# Designing a nanobody against a PqqD family protein

The target is a PqqD family protein from Parvularculaceae.

Target sequence: MYVVPDRVVAAPVPEGVAILNTQTNRYYTLNSVGEYIWRGLCDGQTSDVIIAGLAETYDVEASRAEADLSALLSQLENAGLIAQSNEPA

Starting nanobody, numbered sequentially along the chain: QVQLQESGGGLVQAGGSLRLSCAASGSTSSIFYMGWYRQAPGKEREFVAGIDRYGTTNYADSVKGRFTISRDNDTVYLQMNSLKPEDTAVYYCAASNSNLFVDEPDFDYWGQGTQVTVSS

Co-folded model of the target and the binder:
């Protein structure tokens, strides 16, 4: 499960969403389906829920949605915009 | 490599319509996102509209309800209705292999631009 750290702030822009990592002072922009995925992460949705929502909302194969999500999660994690949470239930 | 070629620009009276096209050629299977930017004289380049491979669209507030972006594989279209003199600009097609940009959006590929002139 991924979480958005408190050090990360986001604001809407015409192209989608602008995201600031306040720890590094680096700024990023997500657009299109990347914004959809980001909002799901902010709402605390799991990868499975986000994948299902993508497939249903955009009428795409679940395997395509999974691949696109996996790629974006890696980019977001490498930028410090999300972190994994492995806390036991 | 990807090349982008715009077409459809021209002179039109206020209230009129134009349809811009942008054809991508080359290594196009990697393109995730295509869009349009414009630059008016004396102004900074601004986002107009974008569309990804899922068909998800984004529009600048100034064009919402008047412009429609659509995509057919590697060709993107911008239908511009109810044109105003302030829409006068050079319109640039842009494409990116991803939708996460560092700092400002900096697309991997840009067209040369097509002039749109709206007379009153």
């Amino acid at each position: 499960m991924y979480v958005v750290p408190d050090r990360v702030v986001a604001a809407p822009v015409p192209e989608g969403v602008a995201i600031l990592n306040t720890q590094t002072n680096r700024y990023y922009t997500l657009n299109s389906v990347g914004e959809y995925i980001w909002r799901g992460l902010c709402d605390g949705q799991t990868s499975d829920v986000i994948i299902a929502g993508l497939a249903e909302t955009y009428d795409v194969e679940a395997s395509r949605a999974e691949a696109d999500l996996s790629a974006l999660l890696s980019q977001l994690e490498n930028a410090g915009l999300i972190a994994q949470s492995n806390e036991p239930a | 490599q990807v090349q982008l070629q715009e077409s459809g620009g021209g002179l039109v009276q206020a209230g009129g319509s134009l349809r811009l096209s942008c054809a991508a050629s080359g290594s196009t299977s990697s393109i995730f996102y295509m869009g349009w930017y414009r630059q008016a004289p004396g102004k900074e380049r601004e986002f107009v509209a974008g569309i990804d491979r899922y068909g998800t669209t984004n529009y600048a507030d100034s064009v919402k309800g008047r412009f429609t972006i659509s995509r057919d594989n590697d060709t993107v279209y911008l239908q511009m209705n109810s044109l105003k003199p302030e829409d006068t600009a050079v319109y640039y097609c842009a494409a990116s292999n991803s939708n996460l940009f560092v700092d400002e959006p900096d697309f991997d590929y840009w067209g040369q631009g097509t002039q749109v002139t709206v007379s009153s």

All structures and binding changes here come from a computer model that scores predicted interfaces, not from measurement.

## The CDR3 strand contacts and the CDR2 loop

Trial 1, F101M + P105R, scores level with the starting design, which remains the template, the best design so far. In CDR3, binder Phe101 forms a backbone-to-backbone hydrogen bond with Thr29 on a target strand, and Met101 keeps it. Neither Pro105 nor Arg105 makes steady contact. A bond between main-chain atoms needs no particular side chain, which may explain the tolerance.

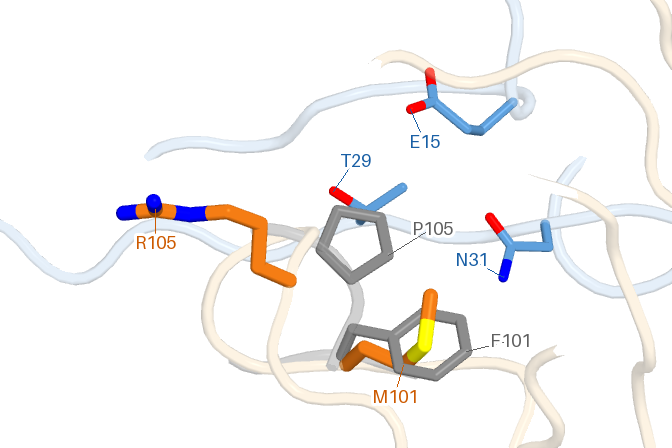
F101M + P105R near target Glu15, Thr29 and Asn31, with old side chains in gray, new ones in orange and target residues in blue. The close-ups each come from a single predicted structure, whose polar contacts are dashed; the text follows the consensus of the predictions, so the two can differ.

Trial 2 makes Y54F + D103E, and predicted affinity is lower. In the template, CDR2 Tyr54 rests against target Val33, Tyr58, Val60 and Asp68 and hydrogen-bonds to Asp68, while CDR3 Asp103 lies against target Tyr27 and pairs with its backbone. The variant cannot be placed reliably. Phenylalanine lacks tyrosine's hydroxyl, a plausible cost, though either edit could be responsible.

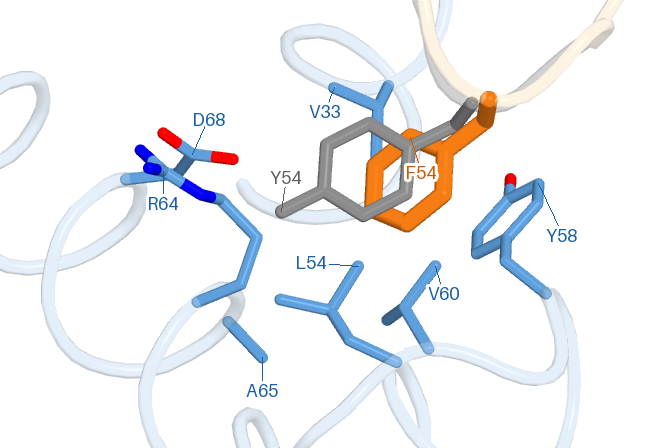
Y54F overlaid on the template's pose, with target Val33, Tyr58, Val60 and Asp68.

With I51V + Y59L, trial 3 leaves predicted affinity about where it was. Binder position 51 has no steady contact before or after, and Tyr59 gives up only a glancing touch on target Pro14. A salt bridge appears between binder Asp103 and target Arg26 without evident benefit, and the template stays.

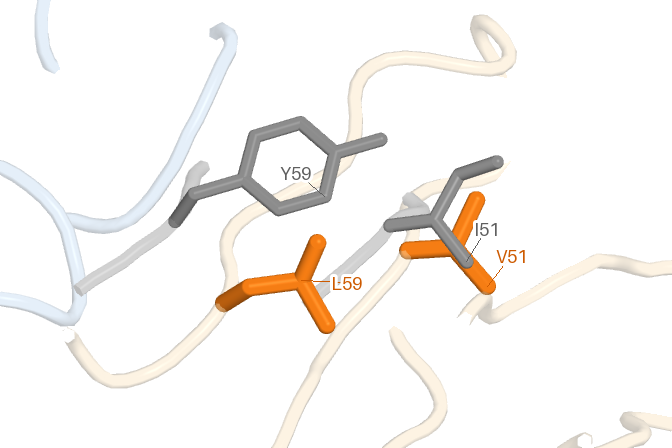
I51V + Y59L, with no target residue near enough to be drawn.

Trial 4, Y59N + V102M, also scores about even with the template and is not kept. Binder Tyr59 is peripheral, whereas Val102 lies against target Tyr28. The variant's binding geometry is uncertain, so the tie is weak evidence that methionine can do the same job.

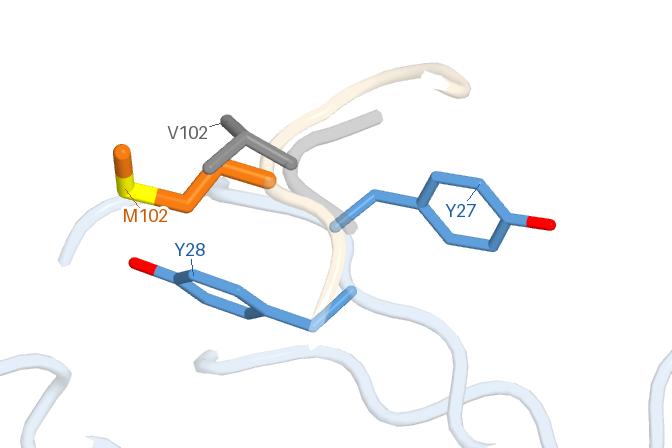
V102M beside target Tyr27 and Tyr28.

## The loops against the target's helices

Trial 5, N99I + V102P, scores far above the template and replaces it. In CDR3, Asn99 hydrogen-bonded to the backbone of target Asn31. Ile99 instead packs against Asp68 and Leu72 on a target helix, and the backbones of both Ile99 and binder Leu100 now hydrogen-bond to target Gln75. Pro102 takes over valine's contact with target Tyr28. Covering Leu72 with a nonpolar side chain is a likely source of the gain, although proline may also help by stiffening the loop.

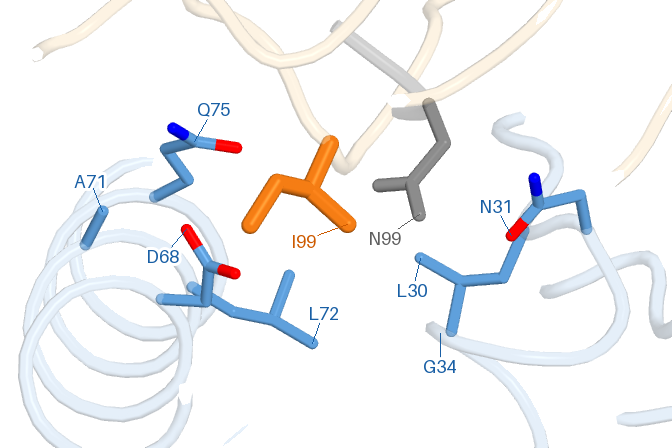
N99I among target Asn31, Asp68, Leu72 and Gln75.

In trial 6, S29H + L100P is expected to hurt greatly. The template's CDR1 Ser29 bonds through its backbone to target Arg64. Binder Leu100 sits among target Tyr28, Leu30, Gln75, Leu76 and Leu81, a largely hydrophobic pocket. No dependable complex emerges for the variant, but proline has less reach than leucine, lacks a backbone NH and restricts the loop, so it is the likelier culprit.

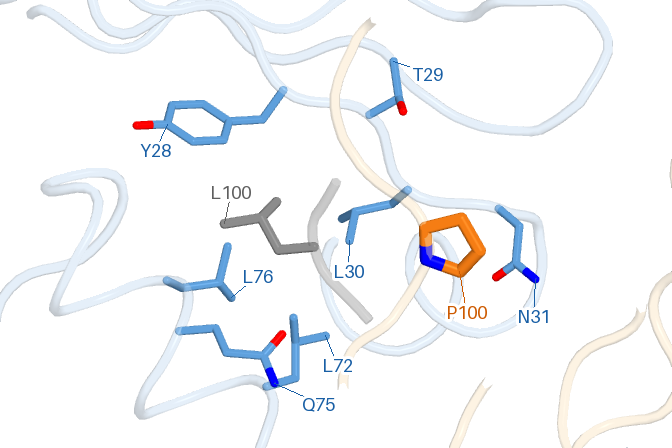
L100P superimposed on the template's pose, with target Tyr28, Leu30, Gln75 and Leu76.

Trial 7 combines T56R + I99N and scores far below the template. CDR2 Thr56 only grazes target Asn31, Ser32 and Val33, while Ile99 supplies the packing on Asp68 and Leu72. The variant's placement is uncertain. Restoring a polar asparagine probably undoes that packing, though the bulky, charged Arg56 may share the blame.

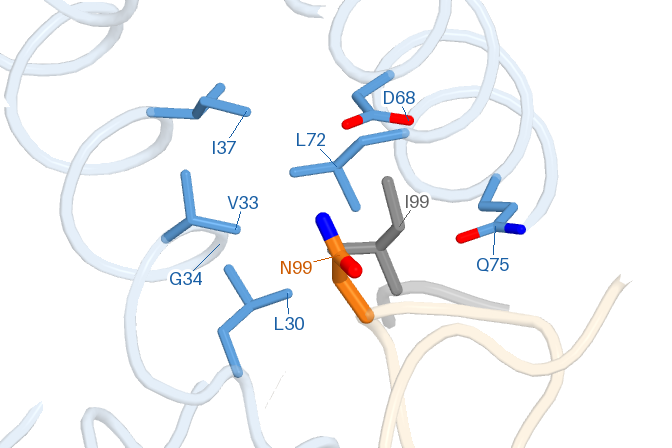
I99N with target Leu30, Asp68, Leu72 and Gln75.

For R53N + Y54F, trial 8, predicted affinity is much lower. Binder Arg53 leans on target Arg64 despite their like charges, so a neutral residue might seem attractive. Any such relief is hidden in a variant that the model cannot position with confidence. Both variants carrying Phe54 have now fared poorly, which suggests that the bond from binder Tyr54 to target Asp68 matters.

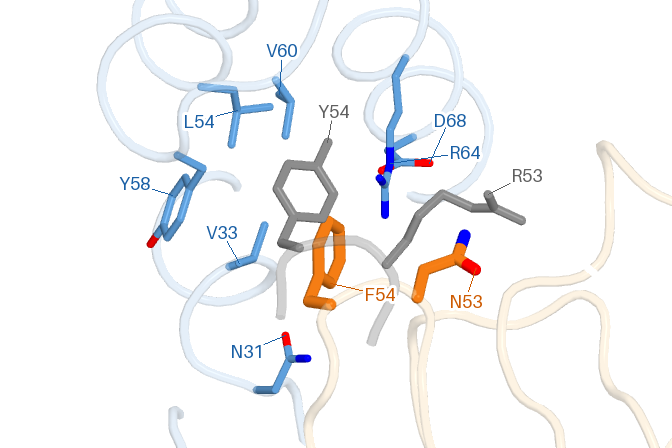
R53N + Y54F near target Val33, Tyr58, Val60, Arg64 and Asp68.

Trial 9, N58R + L100W, falls far below the template. Binder position 58 just brushes target Glu15 with either side chain. Trp100 retains most of leucine's neighbors and reaches target Ala79, but loses Leu81 and the backbone bond to Gln75. Three other binder-to-target contacts disappear: Ser29 to Arg64, Ile99 to Asp68 and Pro102 to Tyr28. Although binder Arg53 gains a salt bridge to Asp68, the pattern suggests that an oversized ring shifts the nanobody out of its fit.

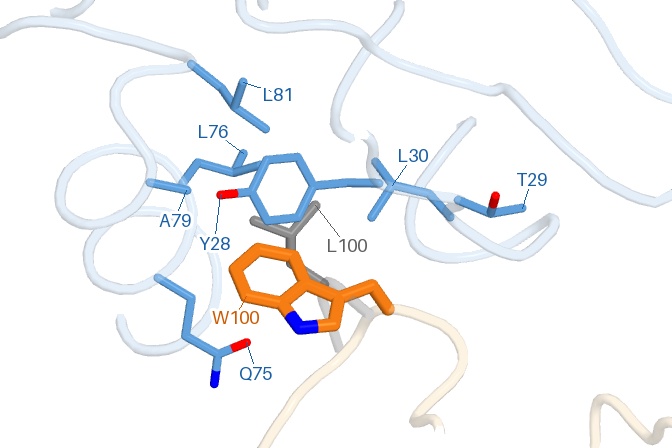
L100W among target Tyr28, Leu30, Leu76, Ala79 and Leu81.

The edits of trial 10, S98T + L100N, are expected to hurt badly. Binder Ser98 has only slight contact with target Gln75, whereas Leu100 fills the pocket, and the variant has no trustworthy binding mode. Asparagine is close to leucine in size, but its amide is costly to bury among nonpolar residues. Taken together, the variants at position 100 suggest that both shape and hydrophobicity count.

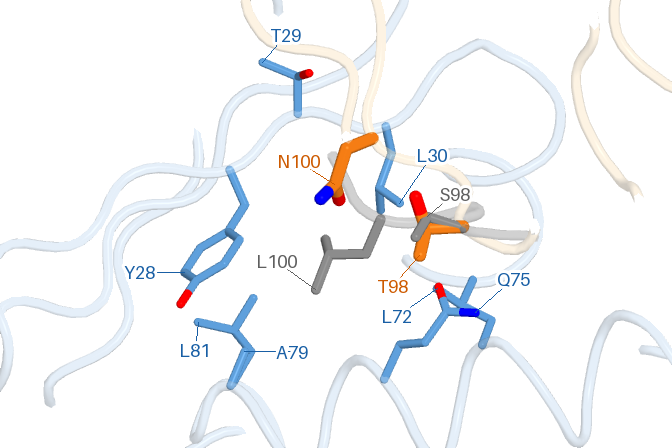
S98T + L100N laid over the template's pose, with target Tyr28, Leu30, Gln75 and Leu81.

## CDR2 beside Ser32 and Val33

Trial 11 introduces T56V + D103E. Predicted affinity is higher, and this becomes the template. Binder Val56 keeps threonine's light contacts with target Asn31, Ser32 and Val33 and adds one with target Tyr58. Glu103 preserves the backbone pairing with target Tyr27 but no longer packs on it. Exchanging a hydroxyl for a methyl may suit the surface around Val33 and Tyr58, though such small contact changes do not settle the cause. Since D103E is acceptable here, Y54F looks more responsible for trial 2.

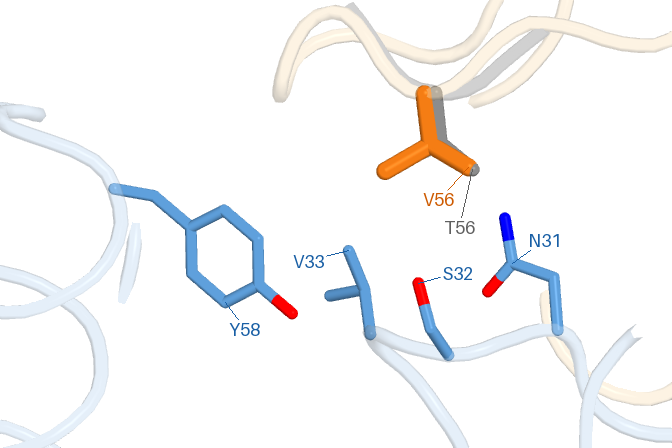
T56V beside target Asn31, Ser32, Val33 and Tyr58.

Trial 12, R53Y + V56S, scores below the template. Binder Tyr53 removes the like-charge pairing and packs on target Val60 and Arg64, while Ser56 trades valine's light contacts for a hydrogen bond to target Ser32. Elsewhere, binder Ile31 gains a backbone bond to Arg64, and binder Asn97 loses its backbone bond to Gln75. The contacts give no clear explanation, although a preference for nonpolar character at position 56 would fit all the residues tried there.

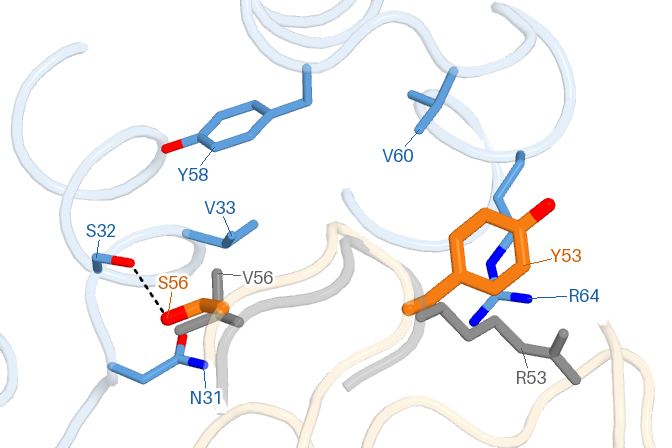
R53Y + V56S near target Ser32, Val33, Val60 and Arg64.

## CDR3 around Gln75

Predicted affinity is far lower in trial 13, S98R + I99F. Binder Arg98, like serine, hardly touches target Gln75, and Phe99 keeps isoleucine's contacts with Asp68, Leu72 and Gln75. Binder Arg53 gains a salt bridge to Asp68, while CDR1 Phe32 loses its packing on target Val33. A rigid ring may fit poorly against the helix, but the contacts reveal little and Arg98 cannot be excluded.

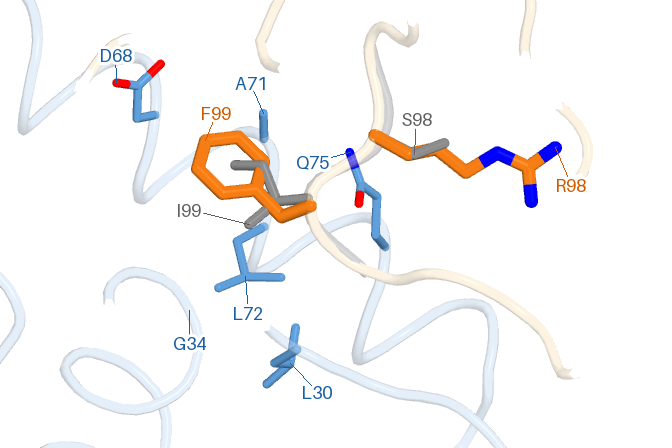
S98R + I99F against target Asp68, Leu72 and Gln75.

Trial 14, S98L + P102F, is expected to make little difference and is not carried forward. Binder Leu98 packs more fully on target Gln75, Phe102 covers target Arg26 as well as Tyr28, and binder Phe32 gains contact with Asp68. Against this, the backbone bond from binder Asn97 to Gln75 is lost. Extra contact evidently need not improve the prediction, and proline appears replaceable at position 102.

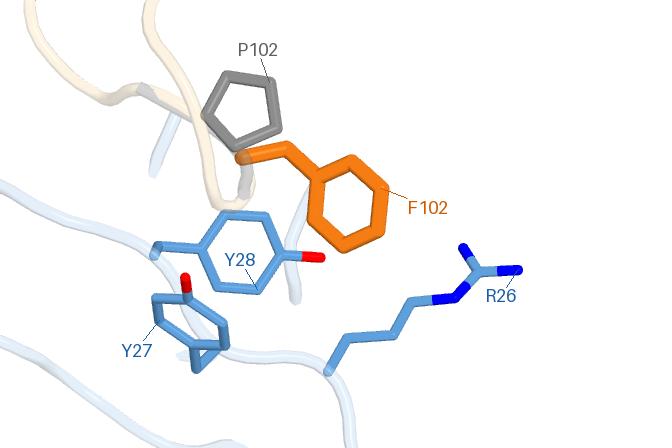
P102F beside target Arg26, Tyr27 and Tyr28.

In trial 15, Y54I + S98R scores well below the template, by a large margin. Isoleucine offers neither the ring that binder Tyr54 sets among target Val33, Tyr58 and Val60 nor the hydroxyl suited to Asp68. The modelled complex is too uncertain to show new contacts. The result fits a need for tyrosine, but Arg98 is also common to this loss and that of trial 13.

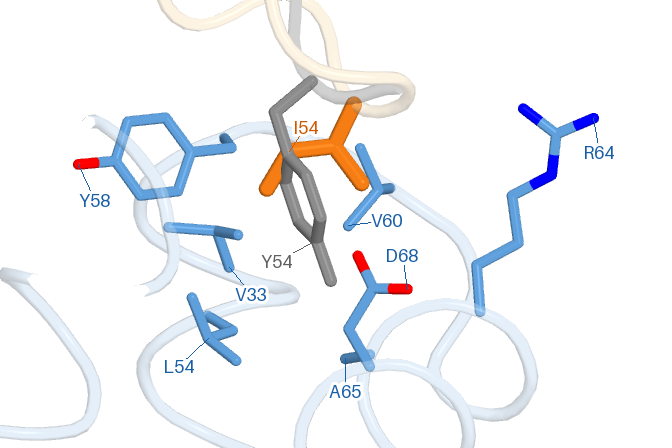
Y54I among target Val33, Tyr58, Val60 and Asp68.

Trial 16 pairs I99H + F101M, and predicted affinity drops sharply. Binder His99 still meets target Asp68, Leu72 and Gln75, and Met101 still pairs with the backbone of target Thr29, but binder Asn97 loses its bond to Gln75. Because F101M was tolerated in trial 1, on an earlier template, histidine is the stronger suspect. Its polar ring may be a poor partner for Leu72.

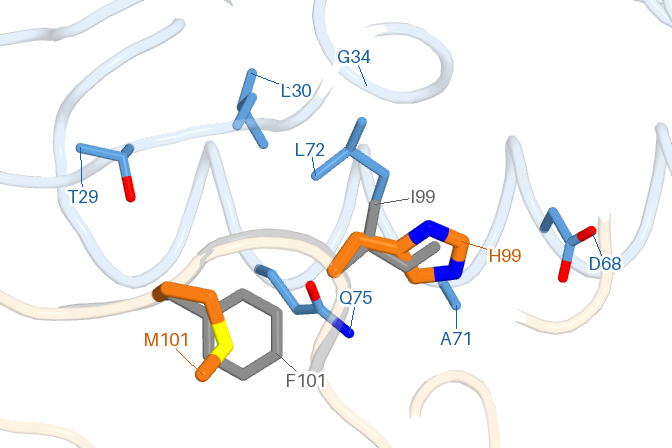
I99H + F101M with target Thr29, Asp68, Leu72 and Gln75.

Trial 17, N97T + I99L, scores on a par with the template, which is retained. Binder Leu99 reproduces isoleucine's packing on target Asp68 and Leu72 and its backbone bond to Gln75. Thr97 loses asparagine's backbone bond to Gln75, but binder Ser98 gains a hydrogen bond to that residue, perhaps compensating. Leucine's success where Asn, Phe and His variants fell short points to an aliphatic preference at position 99.

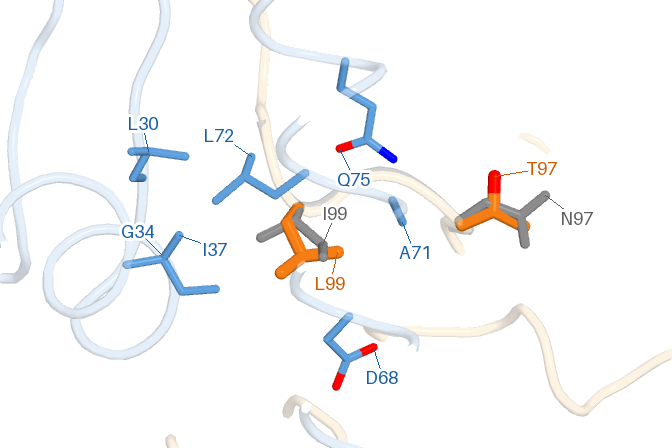
N97T + I99L near target Asp68, Leu72 and Gln75.

In trial 18, S96T + S98N is expected to help, and it becomes the template. Binder position 96 makes no steady contact as serine or threonine, and Asn98 skims target Gln75 much as serine did. The contacts do not explain the gain, though an effect on the shape of CDR3 is possible.

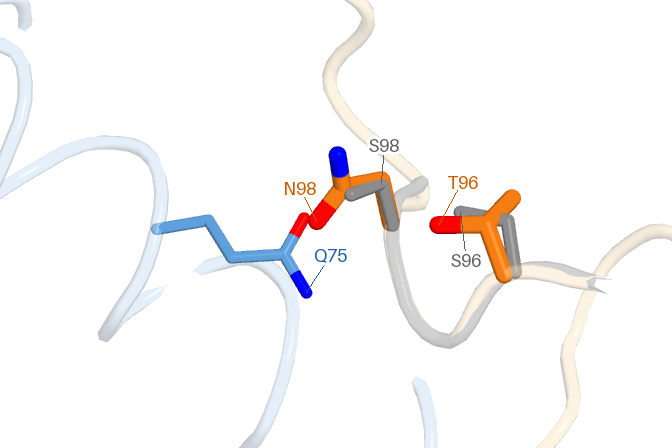
S96T + S98N beside target Gln75.

## The whole interface

The best design overall is that of trial 18, carrying T56V + S96T + S98N + N99I + V102P + D103E. It scores far above the starting nanobody, and its interface is predicted with confidence.

Final sequence: QVQLQESGGGLVQAGGSLRLSCAASGSTSSIFYMGWYRQAPGKEREFVAGIDRYGVTNYADSVKGRFTISRDNDTVYLQMNSLKPEDTAVYYCAATNNILFPEEPDFDYWGQGTQVTVSS

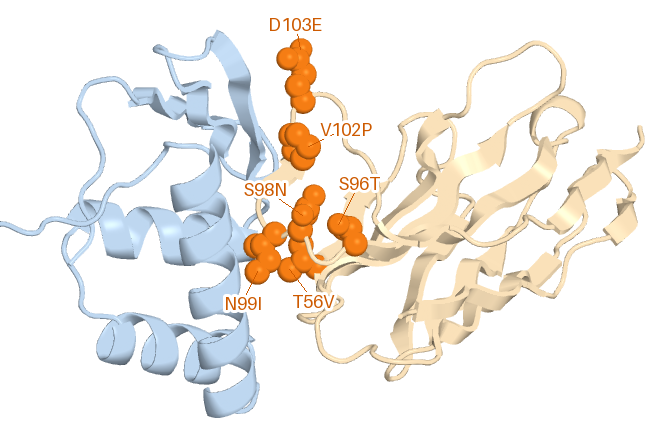
The final complex, with the target in pale blue, the binder in pale orange and side chains that differ from the start as orange spheres.

## What the target wants from a binder

The predictions favor two neighboring aliphatic side chains in CDR3: isoleucine or leucine at position 99 against target Asp68 and Leu72, and leucine at 100 in the pocket lined by Tyr28, Leu30, Leu76 and Leu81. Target Gln75 holds this stretch through hydrogen bonds to the backbone at binder positions 97, 99 and 100. Positions 101 and 103 pair with the target strand at Thr29 and Tyr27 and tolerate some side-chain change, while proline or phenylalanine at 102 covers Tyr28.

In CDR2, the predictions favor Tyr54, which both packs on target Val33, Tyr58 and Val60 and hydrogen-bonds to Asp68. A small nonpolar residue appears to suit position 56, and Thr96 with Asn98 is favored in CDR3 for reasons that remain unclear.

The choices to avoid are polar or aromatic residues at binder position 99, proline, tryptophan or asparagine at 100, replacement of Tyr54, and possibly arginine at 98. Every trial changes two residues at once, so these preferences are inferred from recurring patterns in the predictions.